A helical minibinder against a bacterial endonuclease

The starting design is a 94-residue minibinder that rests three of its helices against a bacterial endonuclease, on a site formed by strands, a helix and neighbouring loops. All structures are computed, and calculation rather than measurement decides whether a substitution helps binding, harms it or leaves it alone.

Target sequence: MAPNAEVASAAWSVYIVLCQDGSLYTGISTDVARRFDEHRSGRGAKFFRSRIPLAVAYRETGHDRASASRREAAIKKLSKRRKLALIEAAGGRETL

Starting design: LSVPQRIKRLVNVAENHEFPVVVVARLLVRLFPRAINRDPEARRAKNGLLAALREQIRAETGSGAYLARAERAVERAAENLIRALRRYVNRELQ

This is the structural model for those sequences.
């Protein structure tokens, strides 16, 4: 039995960026704010060469590197509708 | 960018139907609480949206008819906030 009680670092986040055309980008980072600024300034992912990042629409904190990477891959496979459902569910808990 | 200009970009996304209005409205409330709270029309629309969202959470364990009504109320409240923020943007940016 391998309990997962001691995730030592909660340094990694999985995040989704909303762009001006309604498209969604999924990534992972230890500093989402800095990574978002890199995307806005053109120093980030190639996805943003033709798209303007407007906001971080979703963030999942508390990951280590491996779990963030697995979660990123899982989210990238989701349809846009399913990503929106994820954003709506998490946003409800944060806003309320 | 200034706060009104940042709000304008998100309002555009909702008005152009590039993203669901409810998602954009919730982002605006999270990102710009001070601007919204200082504008009486936007503050009232935000309060209506938050109330509708709380009702939707309660309706998720209820009948389908109640959930459908709650979902429509959330959409209307989100649309009201977008309109209030468009008017705010027009006042601030001319």
């Amino acid at each position: 039995m391998a309990p997962n009680a001691e995730v030592a670092s909660a340094a990694w986040s999985v995040y989704i960026v909303l762009c001006q055309d309604g498209s969604l980008y999924t990534g992972i980072s230890t500093d989402v704010a800095r990574r978002f600024d890199e995307h806005r300034s053109g120093r980030g992912a190639k996805f943003f060469r033709s798209r303007i990042p407007l906001a971080v629409a979703y963030r999942e904190t508390g990951h280590d590197r491996a779990s963030a990477s697995r979660r990123e891959a899982a989210i990238k496979k989701l349809s846009k509708r399913r990503k929106l459902a994820l954003i709506e569910a998490a946003g409800g808990r944060e806003t309320l | 960018l200034s706060v009104p200009q940042r709000i304008k970009r998100l309002v555009n996304v909702a008005e152009n139907h590039e993203f669901p209005v409810v998602v954009v409205a919730r982002l605006l409330v999270r990102l710009f609480p001070r601007a919204i709270n200082r504008d009486p029309e936007a503050r009232r629309a935000k309060n209506g949206l938050l109330a509708a969202l709380r009702e939707q959470i309660r309706a998720e364990t209820g009948s389908g008819a109640y959930l459908a009504r709650a979902e429509r109320a959330v959409e209307r409240a989100a649309e009201n906030l977008i309109r209030a923020l468009r008017r705010y943007v027009n006042r601030e940016l001319q």

The binder's second helix supplies most of the interface. Its F19 lies among target L18, G22, L24, K80 and L84, while its E18, P20, V23 and L27 meet target D21, L84, E88 and A57, respectively. Its R26 and R30 form hydrogen bonds to the target backbone at G91 and V56. From the first helix, R9 and L10 touch target L54 and V13 touches target Q20. From the fourth, L50 and L53 lean on target L96. Each design below carries binder substitutions made on the baseline, meaning the best design so far.

F19E is predicted to weaken binding greatly. The phenylalanine covers a largely nonpolar patch around target L18, L24 and L84, and with glutamate the binder cannot be placed reliably. In this setting, a charged group is probably a poor replacement for the ring that shields those leucines.

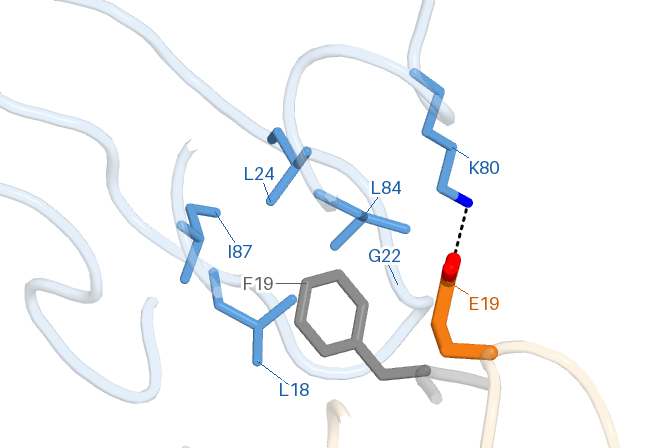
F19E beside target L18, G22, L24, K80 and L84, with the old side chain gray, the new one orange and target residues blue. In every panel, a dashed line is a polar contact in that particular model; the description keeps to bonds found in a majority of the models.

The V23F design ranks worse. The valine sits against E88 on the target helix, and the variant has no dependable bound model. An aromatic ring may be too bulky where the two helices meet.

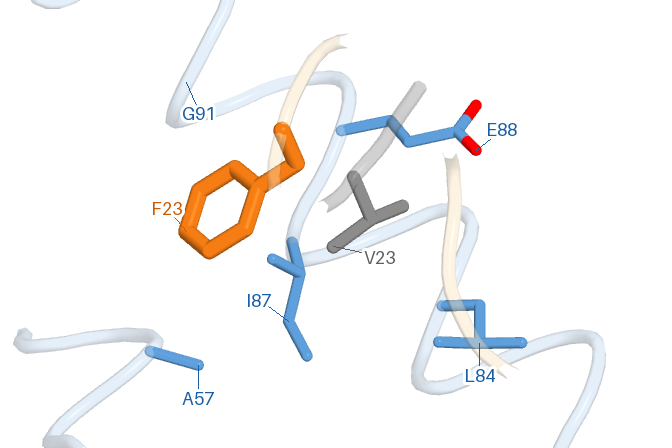
V23F with target A57, L84, I87, E88 and G91.

With L31E, predicted affinity increases sharply. The leucine only grazes target A55, and the glutamate makes no lasting contact, so local packing does not explain the gain. Elsewhere, the backbone of binder E18 gains a hydrogen bond to target K80, and binder R26 gains one to the backbone of target E94, although binder R6 comes near the like charge of target R40. The effect may be indirect, through overall charge or seating. This design becomes the baseline.

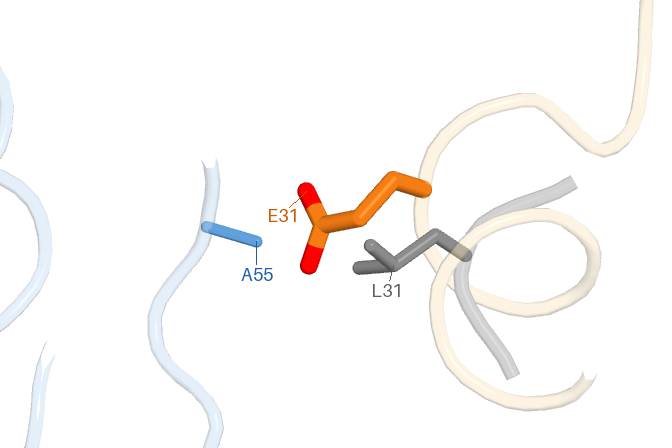
L31E next to target A55.

R9V+R26H+L27F is expected to be a far weaker binder. In the baseline, R9 lies against target I52 and L54, R26 bonds to the target backbone at G91 and E94, and L27 meets target A57. The variant yields no trustworthy complex. Histidine lacks arginine's reach and phenylalanine may crowd the target strand, but the three effects cannot be separated.

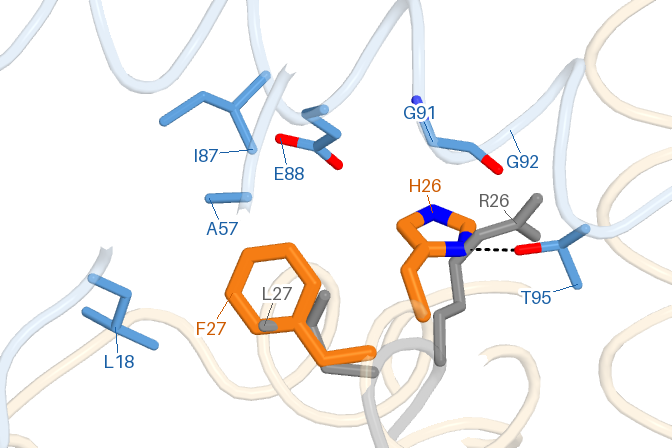
R26H+L27F among target L18, A57, I87, E88, G91 and T95.

R9Q is predicted to improve binding. Glutamine keeps the arginine's contact with target L54 and gives up target I52. Binder V13 now reaches target L18, binder P20 reaches target E88, and binder R26 trades a backbone bond at target G91 for one at I87, while binder E18 loses its contacts. A shorter, neutral side chain may let the helices settle differently. R9Q joins L31E in the baseline.

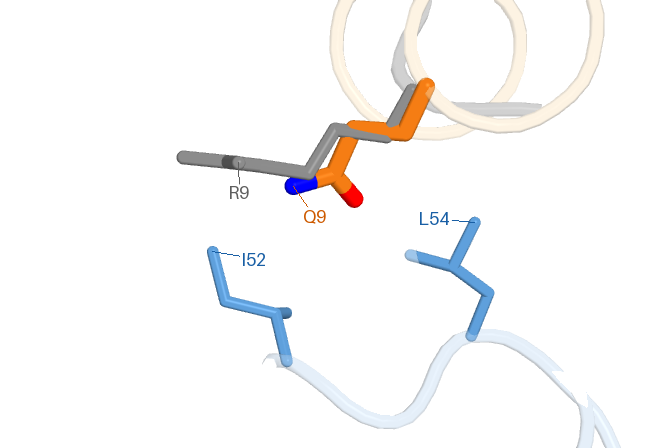
R9Q with target I52 and L54.

For R6E+R26Y+L53Q, predicted affinity decreases steeply. Some contacts look favourable: binder E6 turns a like-charge approach to target R40 into a salt bridge, and binder Q53 bonds to the backbone of target G92. However, tyrosine offers only packing where binder R26 bonds to the target backbone at I87 and E88, and binder L50 and R54 leave target L96. These losses plausibly outweigh the new polar contacts, which must compete with water.

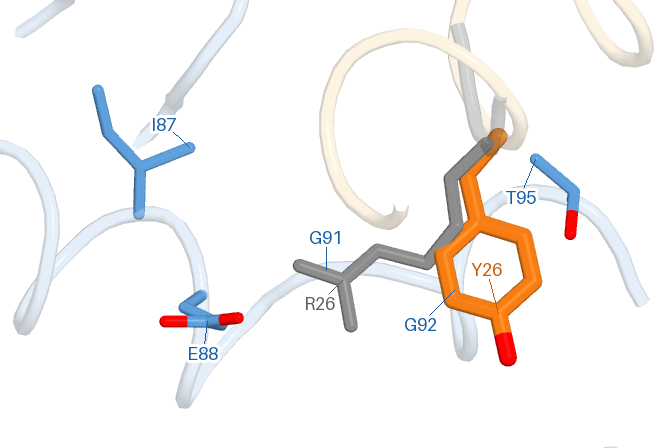
R26Y near target I87, E88, G91, G92 and T95.

V13H+R26T+R54I is predicted to impair binding. Histidine replaces valine's packing with hydrogen bonds to the target backbone at C19 and Q20, and isoleucine preserves the contact with target L96. Threonine engages target T95 but lacks the arginine's bonds to I87 and E88. Binder P20 and V23 also lose contacts along that target helix, suggesting that gains on one side of the site do not repay loosening on the other.

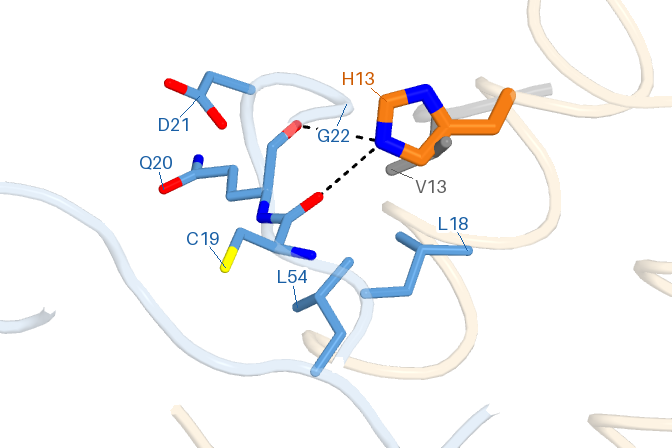
V13H beside target L18, C19, Q20 and L54.

L10I+R54L+I57A ranks far worse than the baseline. Isoleucine still touches target L54, as leucine does, but binder positions 54 and 57 no longer hold target L96 and R93. Reduced packing by the fourth helix could be responsible, as could a side chain that branches closer to the backbone in the first.

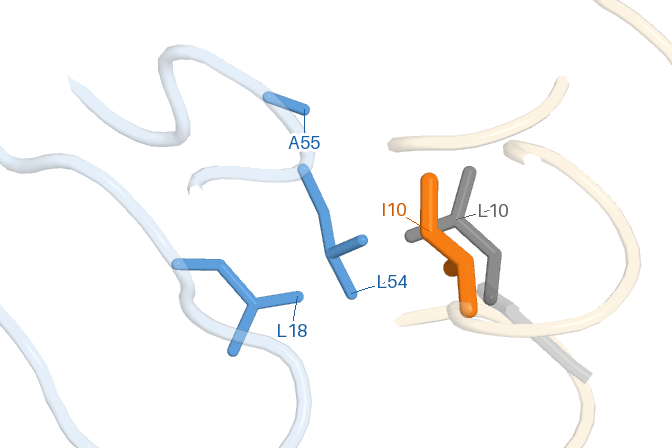
L10I with target L18, L54 and A55.

P20L leaves predicted affinity about the same. The proline touches target L84 and E88, whereas leucine covers target L18, G22 and L84. Binder F19 in turn lets go of target L18, L24 and K80. The two neighbours seem to compete for one patch, with little net gain, and the baseline keeps its proline.

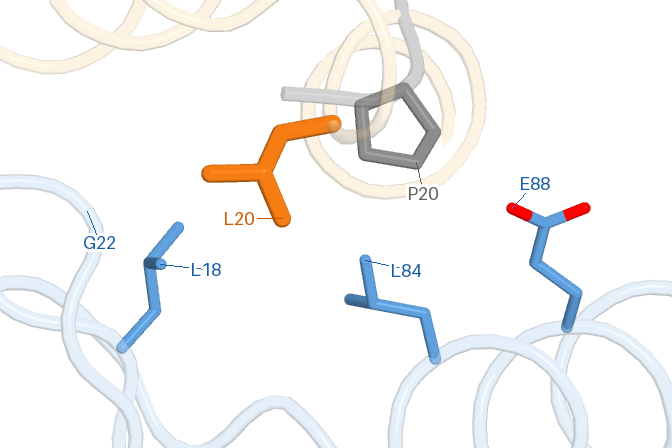
P20L among target L18, G22, L84 and E88.

The combination V13N+F19E+R30H is predicted to impair binding severely. It replaces two nonpolar side chains that meet target L18, along with an arginine that bonds to the backbone of target V56 and pairs with target E94. No reliable bound arrangement emerges, so the likely cost of losing both packing and a polar anchor cannot be traced in detail.

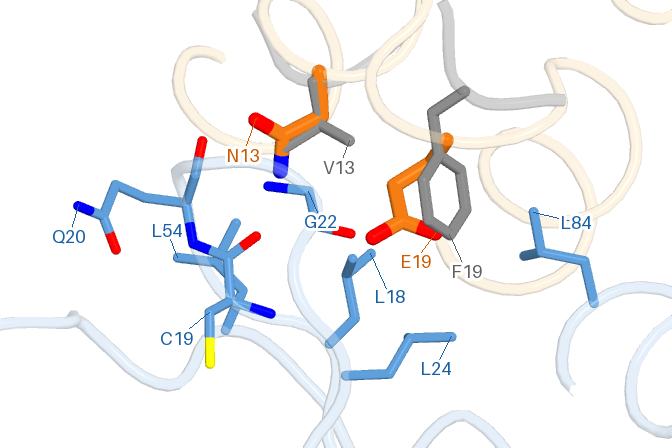
V13N+F19E laid onto the earlier design's pose, with target L18, Q20, G22, L24 and L84.

R54A ranks about level with the baseline. Alanine drops the arginine's contact with target L96, while binder R26 takes up contact with that leucine and rearranges its hydrogen bonds to the target backbone. The long side chain at binder position 54 thus appears dispensable, which hints that the other substitutions matter more in L10I+R54L+I57A. R54A is not carried forward.

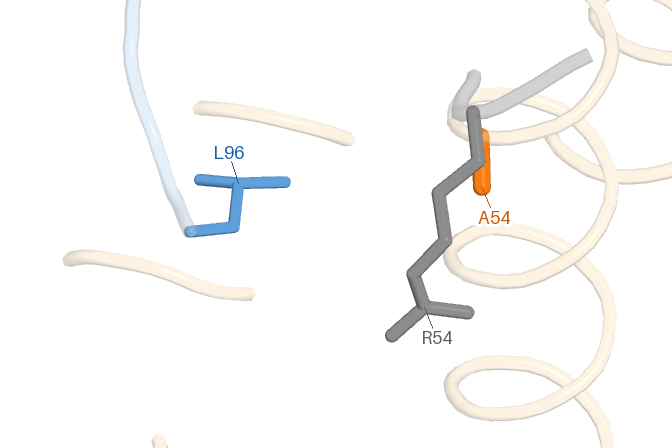
R54A next to target L96.

R6L+F19R+L27A is expected to be a weaker binder. Leucine removes the like charge near target R40 and rests against that residue. The new arginine, however, abandons the phenylalanine's patch and merely brushes target E88, and alanine keeps little of the leucine's packing against target A55 and A57. Lost nonpolar contact along the binder's second helix is a likely cause.

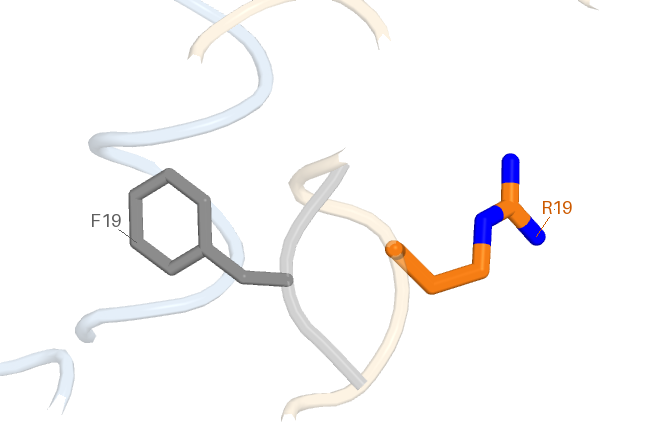
F19R, with the old binder laid onto the new pose.

H17Q is predicted to weaken binding. Neither side chain at this binder loop position contacts the target consistently, so there is no direct explanation. Binder V13 loses target L18 and binder P20 loses target E88, while binder E18 regains its contacts. This reverses much of the shift seen with R9Q and suggests that the loop influences how the helices sit.

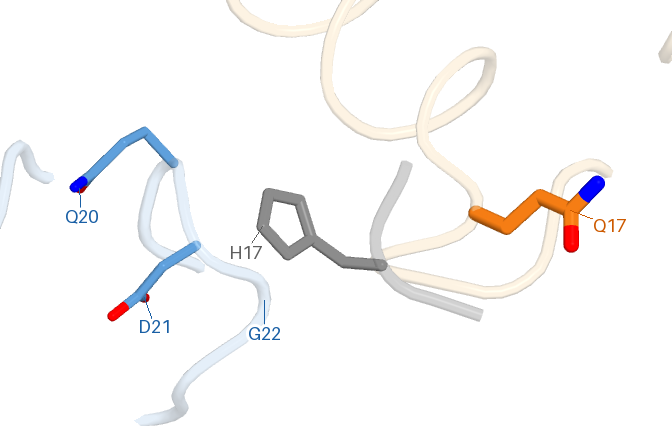
H17Q near target Q20, D21 and G22.

With Q9G+F19E+P20M, predicted affinity is essentially unchanged. Glycine gives up most of the contact with target L54. Glutamate forms a salt bridge with target K80, and methionine spreads over target L18, G22, K80 and L84, much of the area that phenylalanine vacates. This division of labour may be why F19E is tolerated here, although the baseline has also changed since it was tried alone. None of the three is kept.

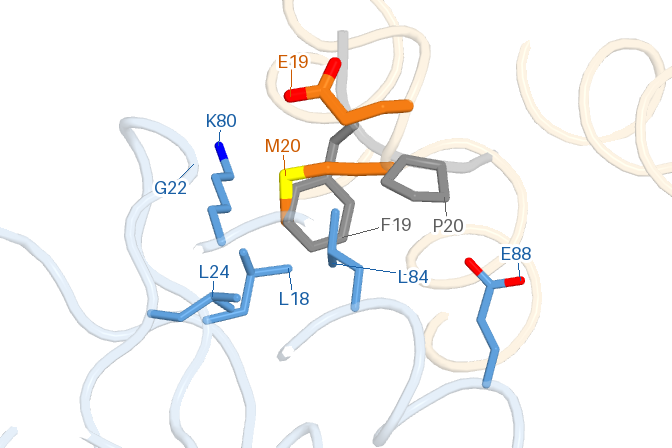
F19E+P20M with target L18, G22, L24, K80, L84 and E88.

A much weaker binder is expected from R30N+L53Y+R54F. Asparagine makes neither the arginine's bond to the backbone of target V56 nor its salt bridge with target E94. Tyrosine retains target L96 but not T95, and phenylalanine finds no stable partner. Because binder position 54 tolerates alanine, the lost contact there is probably not the cause, leaving the shortened residue 30 and the added aromatic bulk as candidates.

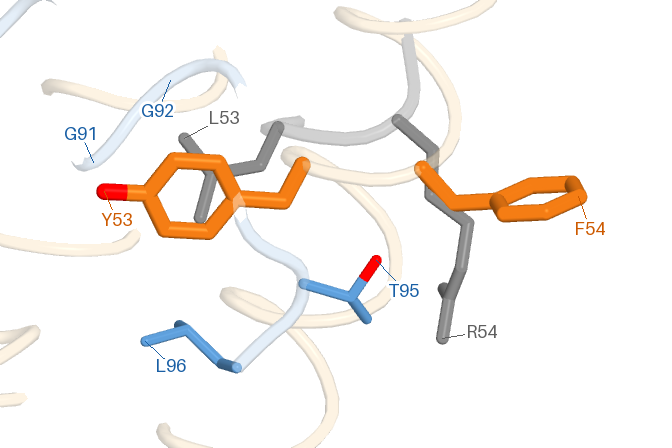
L53Y+R54F beside target G91, G92, T95 and L96.

L10F+F19E+P20S is predicted to strengthen binding. The new phenylalanine extends the leucine's contact with target L54 to A55. Glutamate leaves target L18, G22 and L24 but stays against K80 and L84, forming a salt bridge with the lysine, and serine keeps the proline's contact with target L84. Binder H17, V22 and V23 gain contacts with target G22, E88 and L84, respectively, and binder R6 no longer sits close to target R40. Removing proline may let the start of the helix accommodate glutamate, although no single substitution can be credited. All three are carried forward.

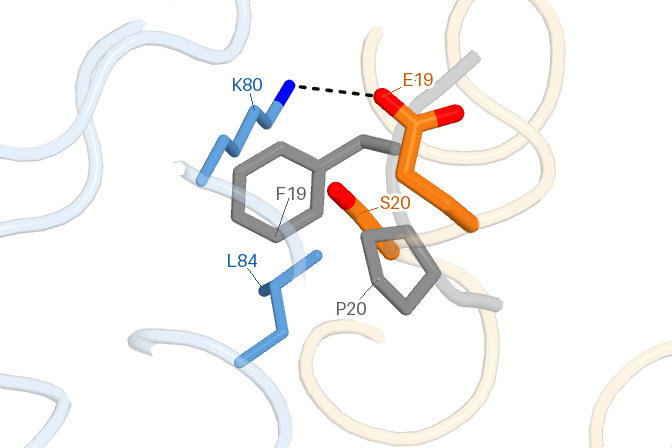
F19E+P20S with target K80 and L84, the old binder laid onto the new pose.

The best design overall is R9Q+L10F+F19E+P20S+L31E. It ranks far better than the start, and its interface is predicted with confidence.

Final design: LSVPQRIKQFVNVAENHEESVVVVARLLVREFPRAINRDPEARRAKNGLLAALREQIRAETGSGAYLARAERAVERAAENLIRALRRYVNRELQ

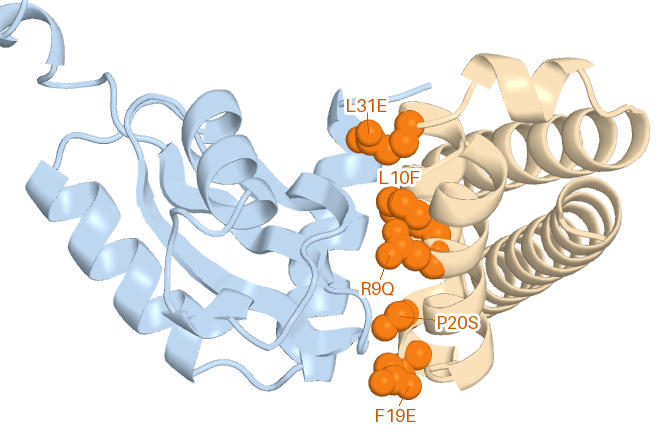
The final complex, with the target pale blue, the binder pale orange and side chains that differ from the start as orange spheres.

Against this target, the predictions favour nonpolar packing flanked by polar anchors. Binder F10, V13 and L27 cover the target's strand residues L18, L54, A55 and A57, while a compact V23 fits against target L84, I87 and E88. Long hydrogen-bond donors, the binder's R26 and R30, reach the target backbone. Every design replacing either ranks worse, though always with other substitutions present. The predictions also prefer glutamine to arginine at binder position 9, glutamate to leucine at 31, and histidine to glutamine at 17, where it ends up bonding to target D21 and K80.

Binder positions 19 and 20 are best considered together: either phenylalanine covers the leucine patch, or glutamate pairs with target K80, an arrangement seen only when the adjacent proline is also replaced. The predictions argue against an aromatic ring at binder position 23, and against giving up the second helix's packing or backbone hydrogen bonds in exchange for new contacts at the rim.